Scientist: A tyrosine stands out among the alanines and leucines of a helix on this peroxiredoxin, and a nanobody is modelled against that surface.

The target sequence is: MSKLAIIVREDAYDRILTPLAFAYLGTASDMEVDMLFVNWAAKILTKGGAENLKVSQEHEGSDEMVKAKVAEAGLSTDIYENIKTLKATGKVRMYVCSLAASIFGVTRENLVPEAEDIVGATWFLLEKAEKADTVLTF

The starting nanobody is: QVQLQESGGGLVQAGGSLRLSCAASGSTVSTSVMGWYRQAPGKEREFVAAILGEDFTHYADSVKGRFTISRDNAKNTVYLQMNSLKPEDTAVYYCAVQKLRDPTKRYWGQGTQVTVSS

Predicted starting complex, target first:
């Protein structure tokens, strides 16, 4: 069984679509998918943190167009619904980086239940990324 | 109700090519992850290729560089172009669909036989 590691750095609505798409592809390709949320993206895995994400600044004003295209592709426009759906497959595990958690106020208490844990970057590197067949960064 | 109809299988000599088609109804190819799997006699069904959207694709190592998955949204059909076929590719090939809104369920076609002679 192939292993895919995904690092997610950004919380912009449009920029998180690609890592989500690769996670969905992984579930349909009999892969194990491990995702590490770092930087501003760490807040996505907090309770309420995936709500009201805005498109990136360079594409400001495109929010409604992007959401329409997301719906046309068959994805929920609600990012948290996608997180719940991916977790429910049993093939996707999502982690928050401990440094990002410290900086952006992510605690085990405010994590969504779909998140596995707050972990060190070295642990993810050695236990997930180095053992993965493919590592992607977004 | 989701239905998948594979076609294009047959007998081909090693080194040859085949193109499989999978026509879908009750599900929209453009809103699903579409895949191909295969099962040789006495073996477990194994992953071959998957496609999401226009360009998100993944292939099993054993077929990389030889097989290409593609889709035609207007025909609601997914394809598998199989080049440089080897006897080890002999199997029943199954089309599969996994809806993005419910990825815990996978729907299968009835399969099409591919036989590669030496």
């Amino acid at each position: 069984m192939s292993k895919l590691a995904i690092i997610v750095r950004e919380d912009a609505y449009d920029r998180i679509l690609t890592p989500l798409a690769f996670a969905y592809l992984g579930t349909a390709s009999d892969m194990e998918v491990d995702m590490l949320f770092v930087n501003w993206a760490a807040k996505i895995l907090t309770k309420g943190g995936a709500e009201n994400l805005k498109v990136s600044q360079e594409h400001e004003g495109s929010d409604e167009m992007v959401k329409a295209k997301v719906a046309e592709a068959g994805l929920s426009t609600d990012i948290y619904e996608n997180i719940k759906t991916l977790k429910a497959t049993g093939k996707v595990r999502m982690y928050v980086c401990s440094l990002a958690a410290s900086i952006f106020g992510v605690t085990r208490e405010n994590l969504v239940p779909e998140a596995e844990d707050i972990v060190g970057a070295t642990w993810f590197l050695l236990e997930k990324a180095e053992k993965a067949d493919t590592v992607l960064t977004f | 109700q989701v239905q998948l109809q594979e076609s294009g299988g047959g007998l081909v000599q090693a080194g040859g090519s085949l193109r499989l088609s999978c026509a879908a109804s009750g599900s929209t190819v453009s809103t699903s992850v579409m895949g191909w799997y295969r099962q040789a006699p006495g073996k477990e069904r194994e992953f071959v290729a998957a496609i999401l959207g226009e360009d998100f694709t993944h292939y099993a190592d054993s077929v990389k560089g030889r097989f290409t998955i593609s889709r035609d949204n207007a025909k609601n059909t997914v394809y598998l172009q199989m080049n440089s076929l080897k006897p080890e590719d002999t199997a029943v090939y199954y089309c599969a669909v996994q809806k993005l809104r419910d990825p815990t369920k996978r729907y299968w076609g009835q399969g099409t036989q591919v036989t590669v002679s030496s």

Colleague: None of these binders has been made or assayed, so every structure and outcome is a prediction. Numbering runs sequentially along each chain, not by an antibody scheme, making that tyrosine target Y24.

Scientist: The first variant pairs T31Y with L52F. Binder T31, in CDR1, rests on target A73 and G74, and binder L52, in CDR2, on target A21. Hypothetically, would binding be worse or better?

Colleague: Worse, by prediction, so the starting design remains the incumbent, our best so far. No reliable pose emerges to show which mutation is responsible.

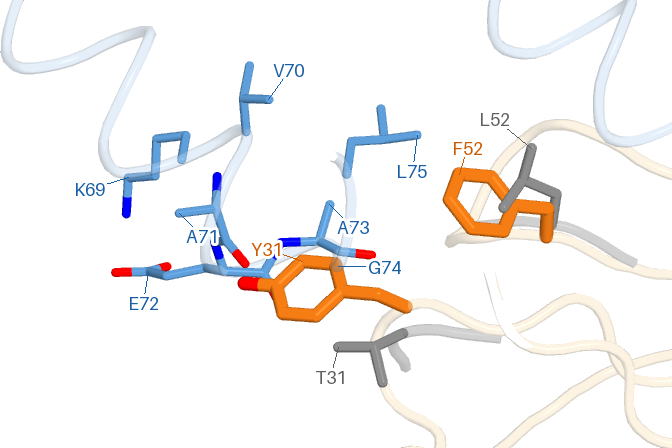
T31Y and L52F overlaid on the earlier pose near target A73 and G74, with old side chains gray, new ones orange and target residues blue. Here and below, any dashes link polar atoms that lie close in one sampled model; the text counts only contacts that most of the models share.

Scientist: Characterise T31I with Q98I. Binder T31 touches target A73 and G74; Q98, in CDR3, hydrogen-bonds to target T27 and touches A28.

Colleague: Strongly unfavourable: predicted binding suffers, and the pose is uncertain. Isoleucine cannot make glutamine's hydrogen bond, which may contribute.

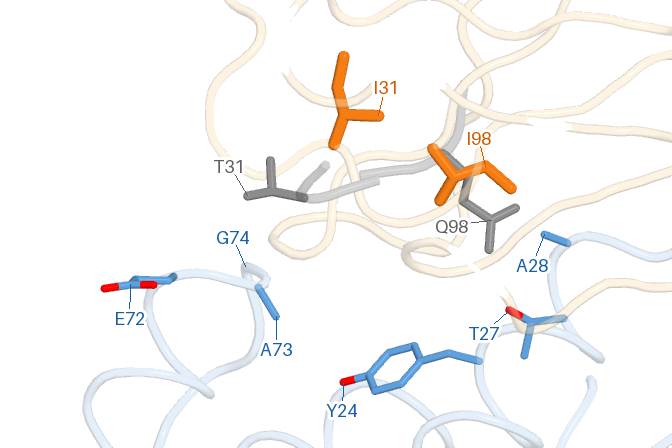
Q98I and T31I overlaid on the earlier pose near target T27, A28 and A73.

Scientist: Estimate the effect of L52D alone, replacing the leucine against target A21.

Colleague: It likely impairs binding severely. There is no trustworthy pose, but burying a charge beside alanine is plausibly costly.

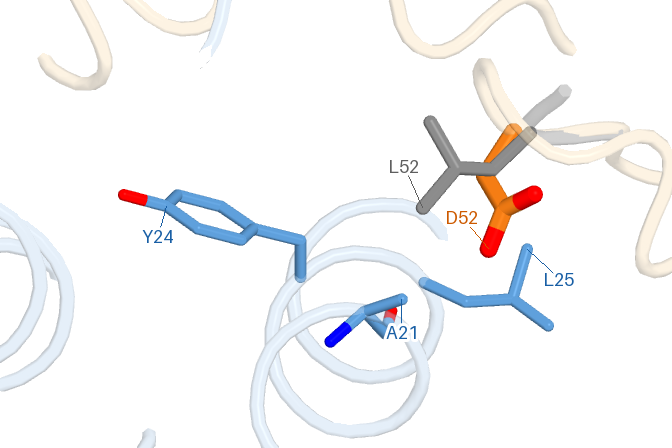
L52D overlaid on the earlier pose near target A21, Y24 and L25.

Scientist: Binder V33, in CDR1, sits against target A28. Would V33I bind worse or better?

Colleague: Better, in the model, and it becomes the incumbent. Isoleucine keeps target A28 and reaches Y24, so its extra carbon probably fills a gap. Binder Y37 loses its hydrogen bond to target D30, while binder T104 gains target T89.

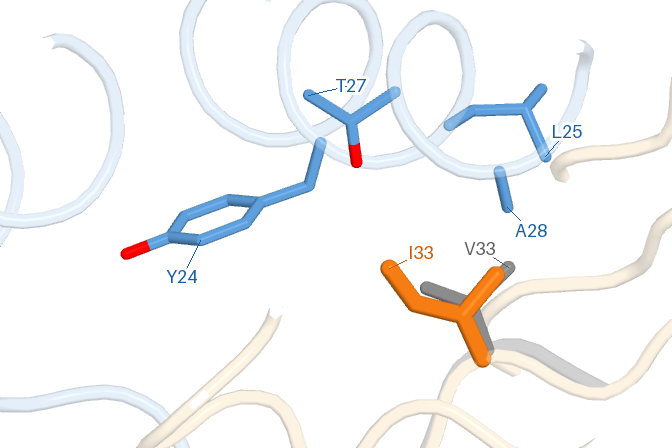
V33I beside target Y24, L25 and A28.

Scientist: Characterise F56L with H58L, in CDR2. The phenylalanine covers target T18, A21 and F22; the histidine meets target L25, S29 and M31.

Colleague: Neutral: predicted binding is about the same, and the incumbent stays. Binder L56 keeps only target F22, and binder L58 only target L25, suggesting that the rings' broader coverage is dispensable.

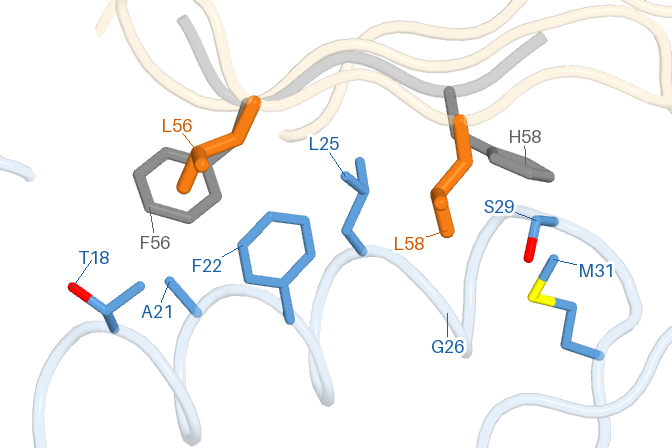
H58L and F56L beside target F22, L25 and M31.

Scientist: Estimate the effect of A50T together with F56L and H58L. Binder A50, also in CDR2, only grazes target L25, A28 and S29.

Colleague: This likely improves binding, and all three mutations carry forward. Threonine settles against those residues and hydrogen-bonds to target S29. Binder L56 touches target F22, and binder L58 spans target F22, L25 and M31. Since the leucines alone are neutral, A50T appears to make the difference in their company.

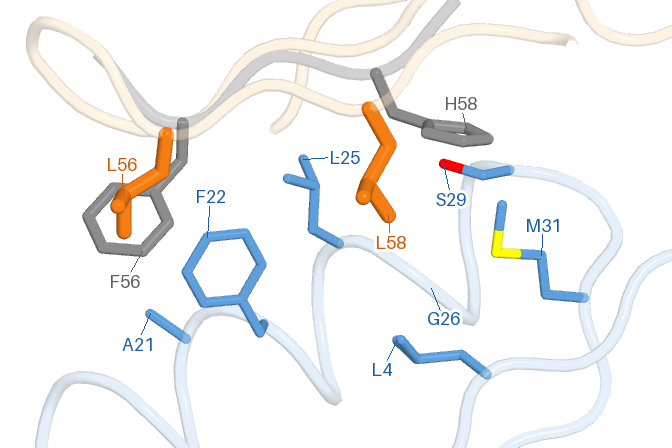
H58L and F56L near target F22, L25, S29 and M31.

Scientist: Would L58N with R101G be worse or better? Binder L58 lies on target F22, L25 and M31, while R101, in CDR3, skims target G74 and L75.

Colleague: Far worse, as predicted binding goes. Asparagine keeps target L25 and hydrogen-bonds to S29 but gives up F22 and M31; glycine makes no lasting contact. The new bond may not repay the lost hydrophobic packing, though glycine could also loosen the loop.

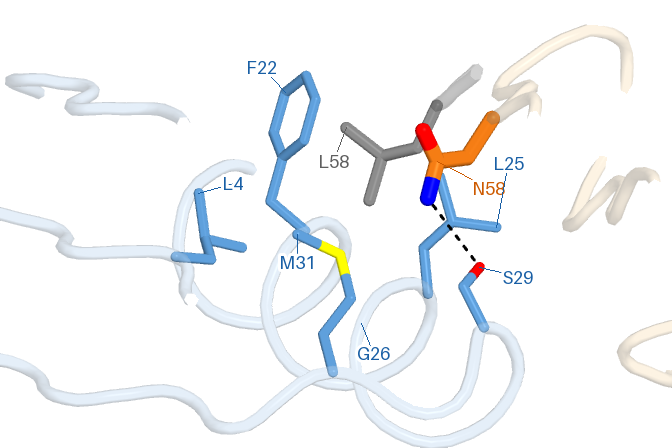
L58N beside target F22, L25, S29 and M31.

Scientist: Characterise T57V, at a CDR2 position that just brushes target F22 and L25.

Colleague: Neutral: computed binding is essentially unaltered, and the mutation is not kept. Valine only grazes target L25, probably too lightly to matter.

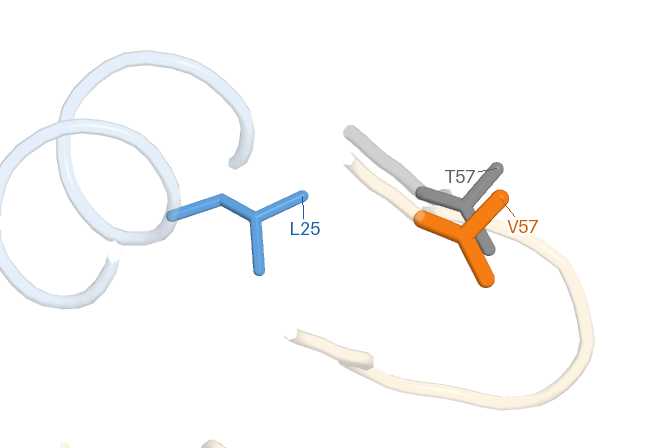
T57V beside target L25.

Scientist: What is your estimate for T50V with P103L? Binder T50 touches target L25 and A28 and bonds to S29; P103, in CDR3, lies against target Y24, T85 and T89.

Colleague: They likely impair binding greatly. Valine retains target L25 and A28 but loses S29, while leucine keeps proline's partners. Either the missing hydroxyl or a less rigid loop could be responsible.

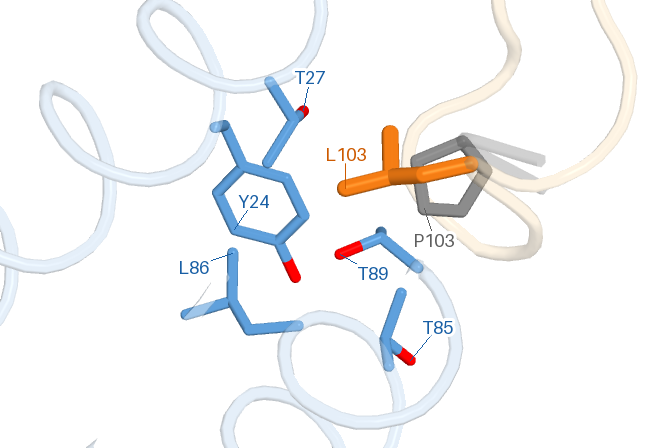
P103L beside target Y24, T85 and T89.

Scientist: Suppose T31R comes with P103V. The threonine touches target A73 and G74, the proline target Y24, T85 and T89. Worse or better?

Colleague: Much worse, the model says. Arginine adds hydrogen bonds to the backbone of target A71 and E72, but valine loses target T85, and binder R106 loses its backbone bond to target T27. Removing proline may disturb CDR3, although neither mutation is isolated.

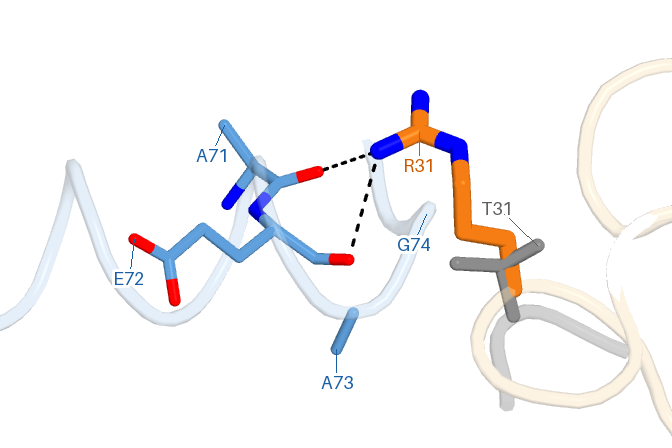
T31R beside target A71, E72, A73 and G74.

Scientist: Characterise V29F with R101Q. Binder V29, in CDR1, has no stable target contact, and binder R101 only skims target G74 and L75.

Colleague: Favourable: predicted binding improves, and both join the incumbent. Glutamine rests against target G74, while phenylalanine finds no steady partner. That small contact change does not clearly explain the gain.

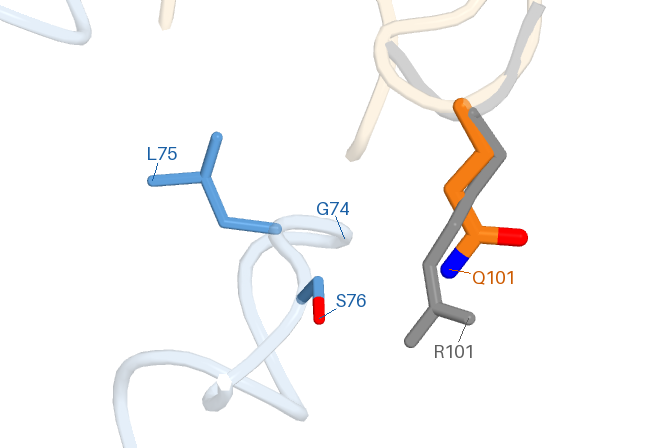
R101Q beside target G74, L75 and S76.

Scientist: Estimate the effect of L52F, L58E and L100V together. Binder L52 meets target A21; binder L58 covers target F22, L25 and M31; and L100, in CDR3, touches target Y24, G74 and L75.

Colleague: They likely impair binding sharply. Phenylalanine adds target Y24 and L75, and valine keeps leucine's partners, but glutamate loses target F22. A charge on that hydrophobic patch is a plausible cause, though unproven.

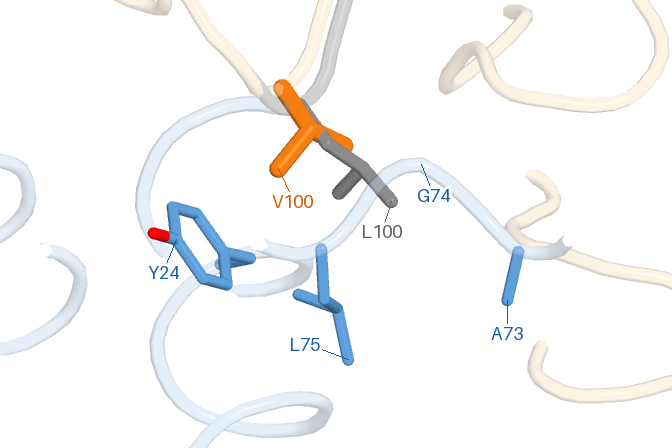
L100V beside target Y24, G74 and L75.

Scientist: Would T57Q with P103L be worse or better? The threonine brushes target F22 and L25; the proline contacts target Y24, T85 and T89.

Colleague: Far worse, by prediction. Both replacements keep the same neighbours, yet binder Q98 and R106 lose their hydrogen bonds to target T27. This again suggests that proline shapes CDR3.

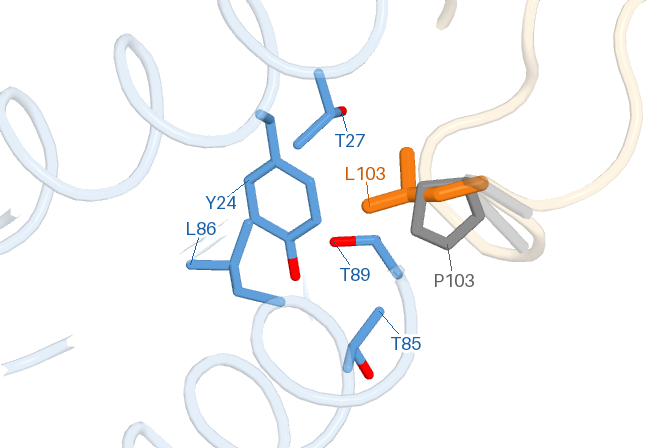
P103L near target Y24, T27, T85 and T89.

Scientist: Characterise L52Y with K99Y. Binder L52 touches target A21, while K99, in CDR3, has no consistent target contact.

Colleague: Favourable: modelled binding improves, giving a new incumbent. Binder Y52 keeps target A21 and hydrogen-bonds to the backbone of A73, and binder R106 gains a bond to target A28's backbone. Tyrosine's ring and hydroxyl may suit position 52, though binder Y99, still without a steady contact, could help indirectly.

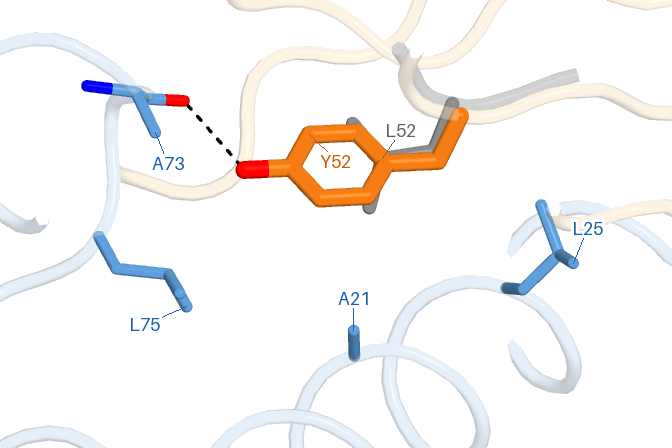
L52Y beside target A21, L25, A73 and L75.

Scientist: What do you estimate for T50I, L58K and L100H? Binder T50 bonds to target S29, binder L58 covers target F22, L25 and M31, and binder L100 touches target Y24 and L75.

Colleague: They likely impair binding heavily, and no dependable pose results. Removing a hydroxyl while making hydrophobic contacts polar offers several possible causes.

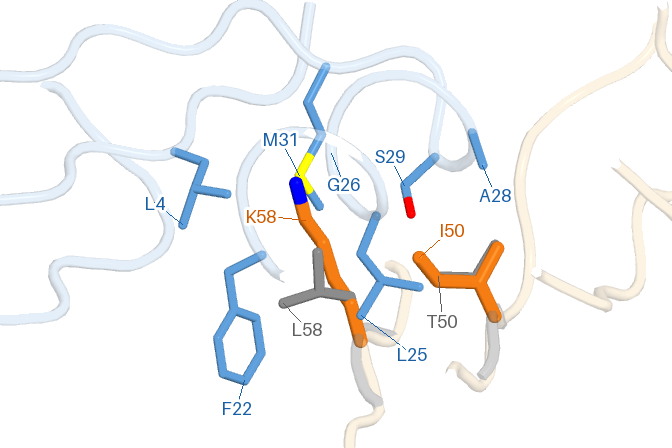
L58K and T50I overlaid on the earlier pose near target F22, L25, S29 and M31.

Scientist: Would T50I alone be worse or better, replacing the threonine against target L25, A28 and S29?

Colleague: Far worse, in the model. Isoleucine touches target L25 and A28 but loses the S29 bond. Binder I33 also leaves target Y24, and binder Y52 leaves target A21. Alongside the alanine and valine results, this suggests the hydroxyl matters, though crowding may contribute.

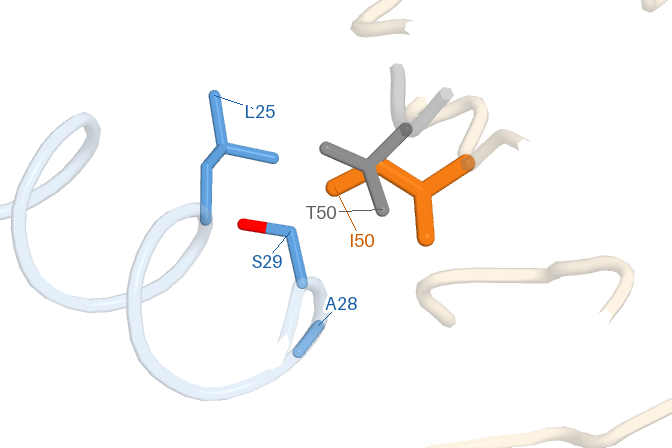
T50I beside target L25, A28 and S29.

Scientist: Characterise I33N, where isoleucine nestles against target Y24, L25 and A28.

Colleague: Strongly unfavourable: predicted binding suffers, with no convincing pose. A polar amide presumably suits this hydrophobic surface poorly.

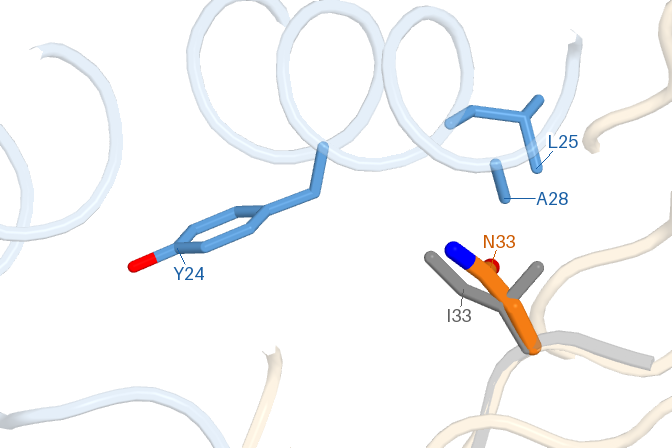
I33N overlaid on the earlier pose near target Y24, L25 and A28.

Scientist: Which design comes out best overall?

Colleague: The incumbent carrying V29F, V33I, A50T, L52Y, F56L, H58L, K99Y and R101Q. It is predicted to bind far better than the start, with a confidently modelled interface.

Its sequence is: QVQLQESGGGLVQAGGSLRLSCAASGSTFSTSIMGWYRQAPGKEREFVATIYGEDLTLYADSVKGRFTISRDNAKNTVYLQMNSLKPEDTAVYYCAVQYLQDPTKRYWGQGTQVTVSS

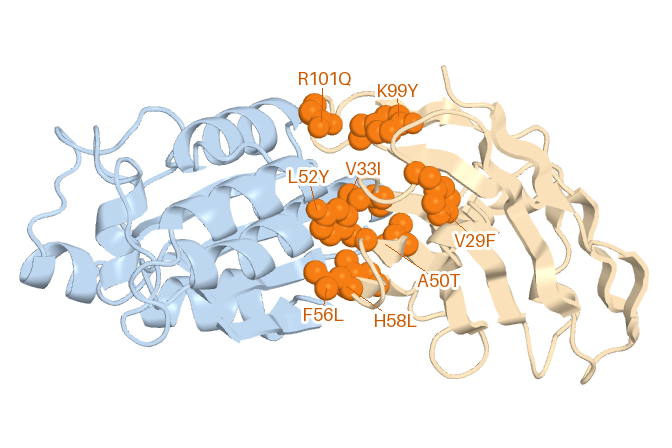
The final complex, with the target pale blue, the binder pale orange and side chains that differ from the start as orange spheres.

Scientist: So what does this target want from a binder?

Colleague: The predictions favour hydrophobic cover along the helix bearing target Y24, with well-placed hydrogen bonds. The clearest preferences are isoleucine at binder position 33, against target Y24, L25 and A28, and threonine at binder position 50, bonding to target S29.

Combined mutations give less certain support for tyrosine at 52, bridging target A21 and A73, leucine at 58 on target F22, L25 and M31, and proline at 103. The favoured design also keeps binder L100 on target Y24 and L75, binder Q98 bonded to target T27, and binder R106 in a salt bridge with target D30.

The predictions argue against aspartate at binder position 52, asparagine at 33 and losing the hydroxyl at 50. More tentatively, they discourage asparagine or a charge at 58, and replacing the proline at 103.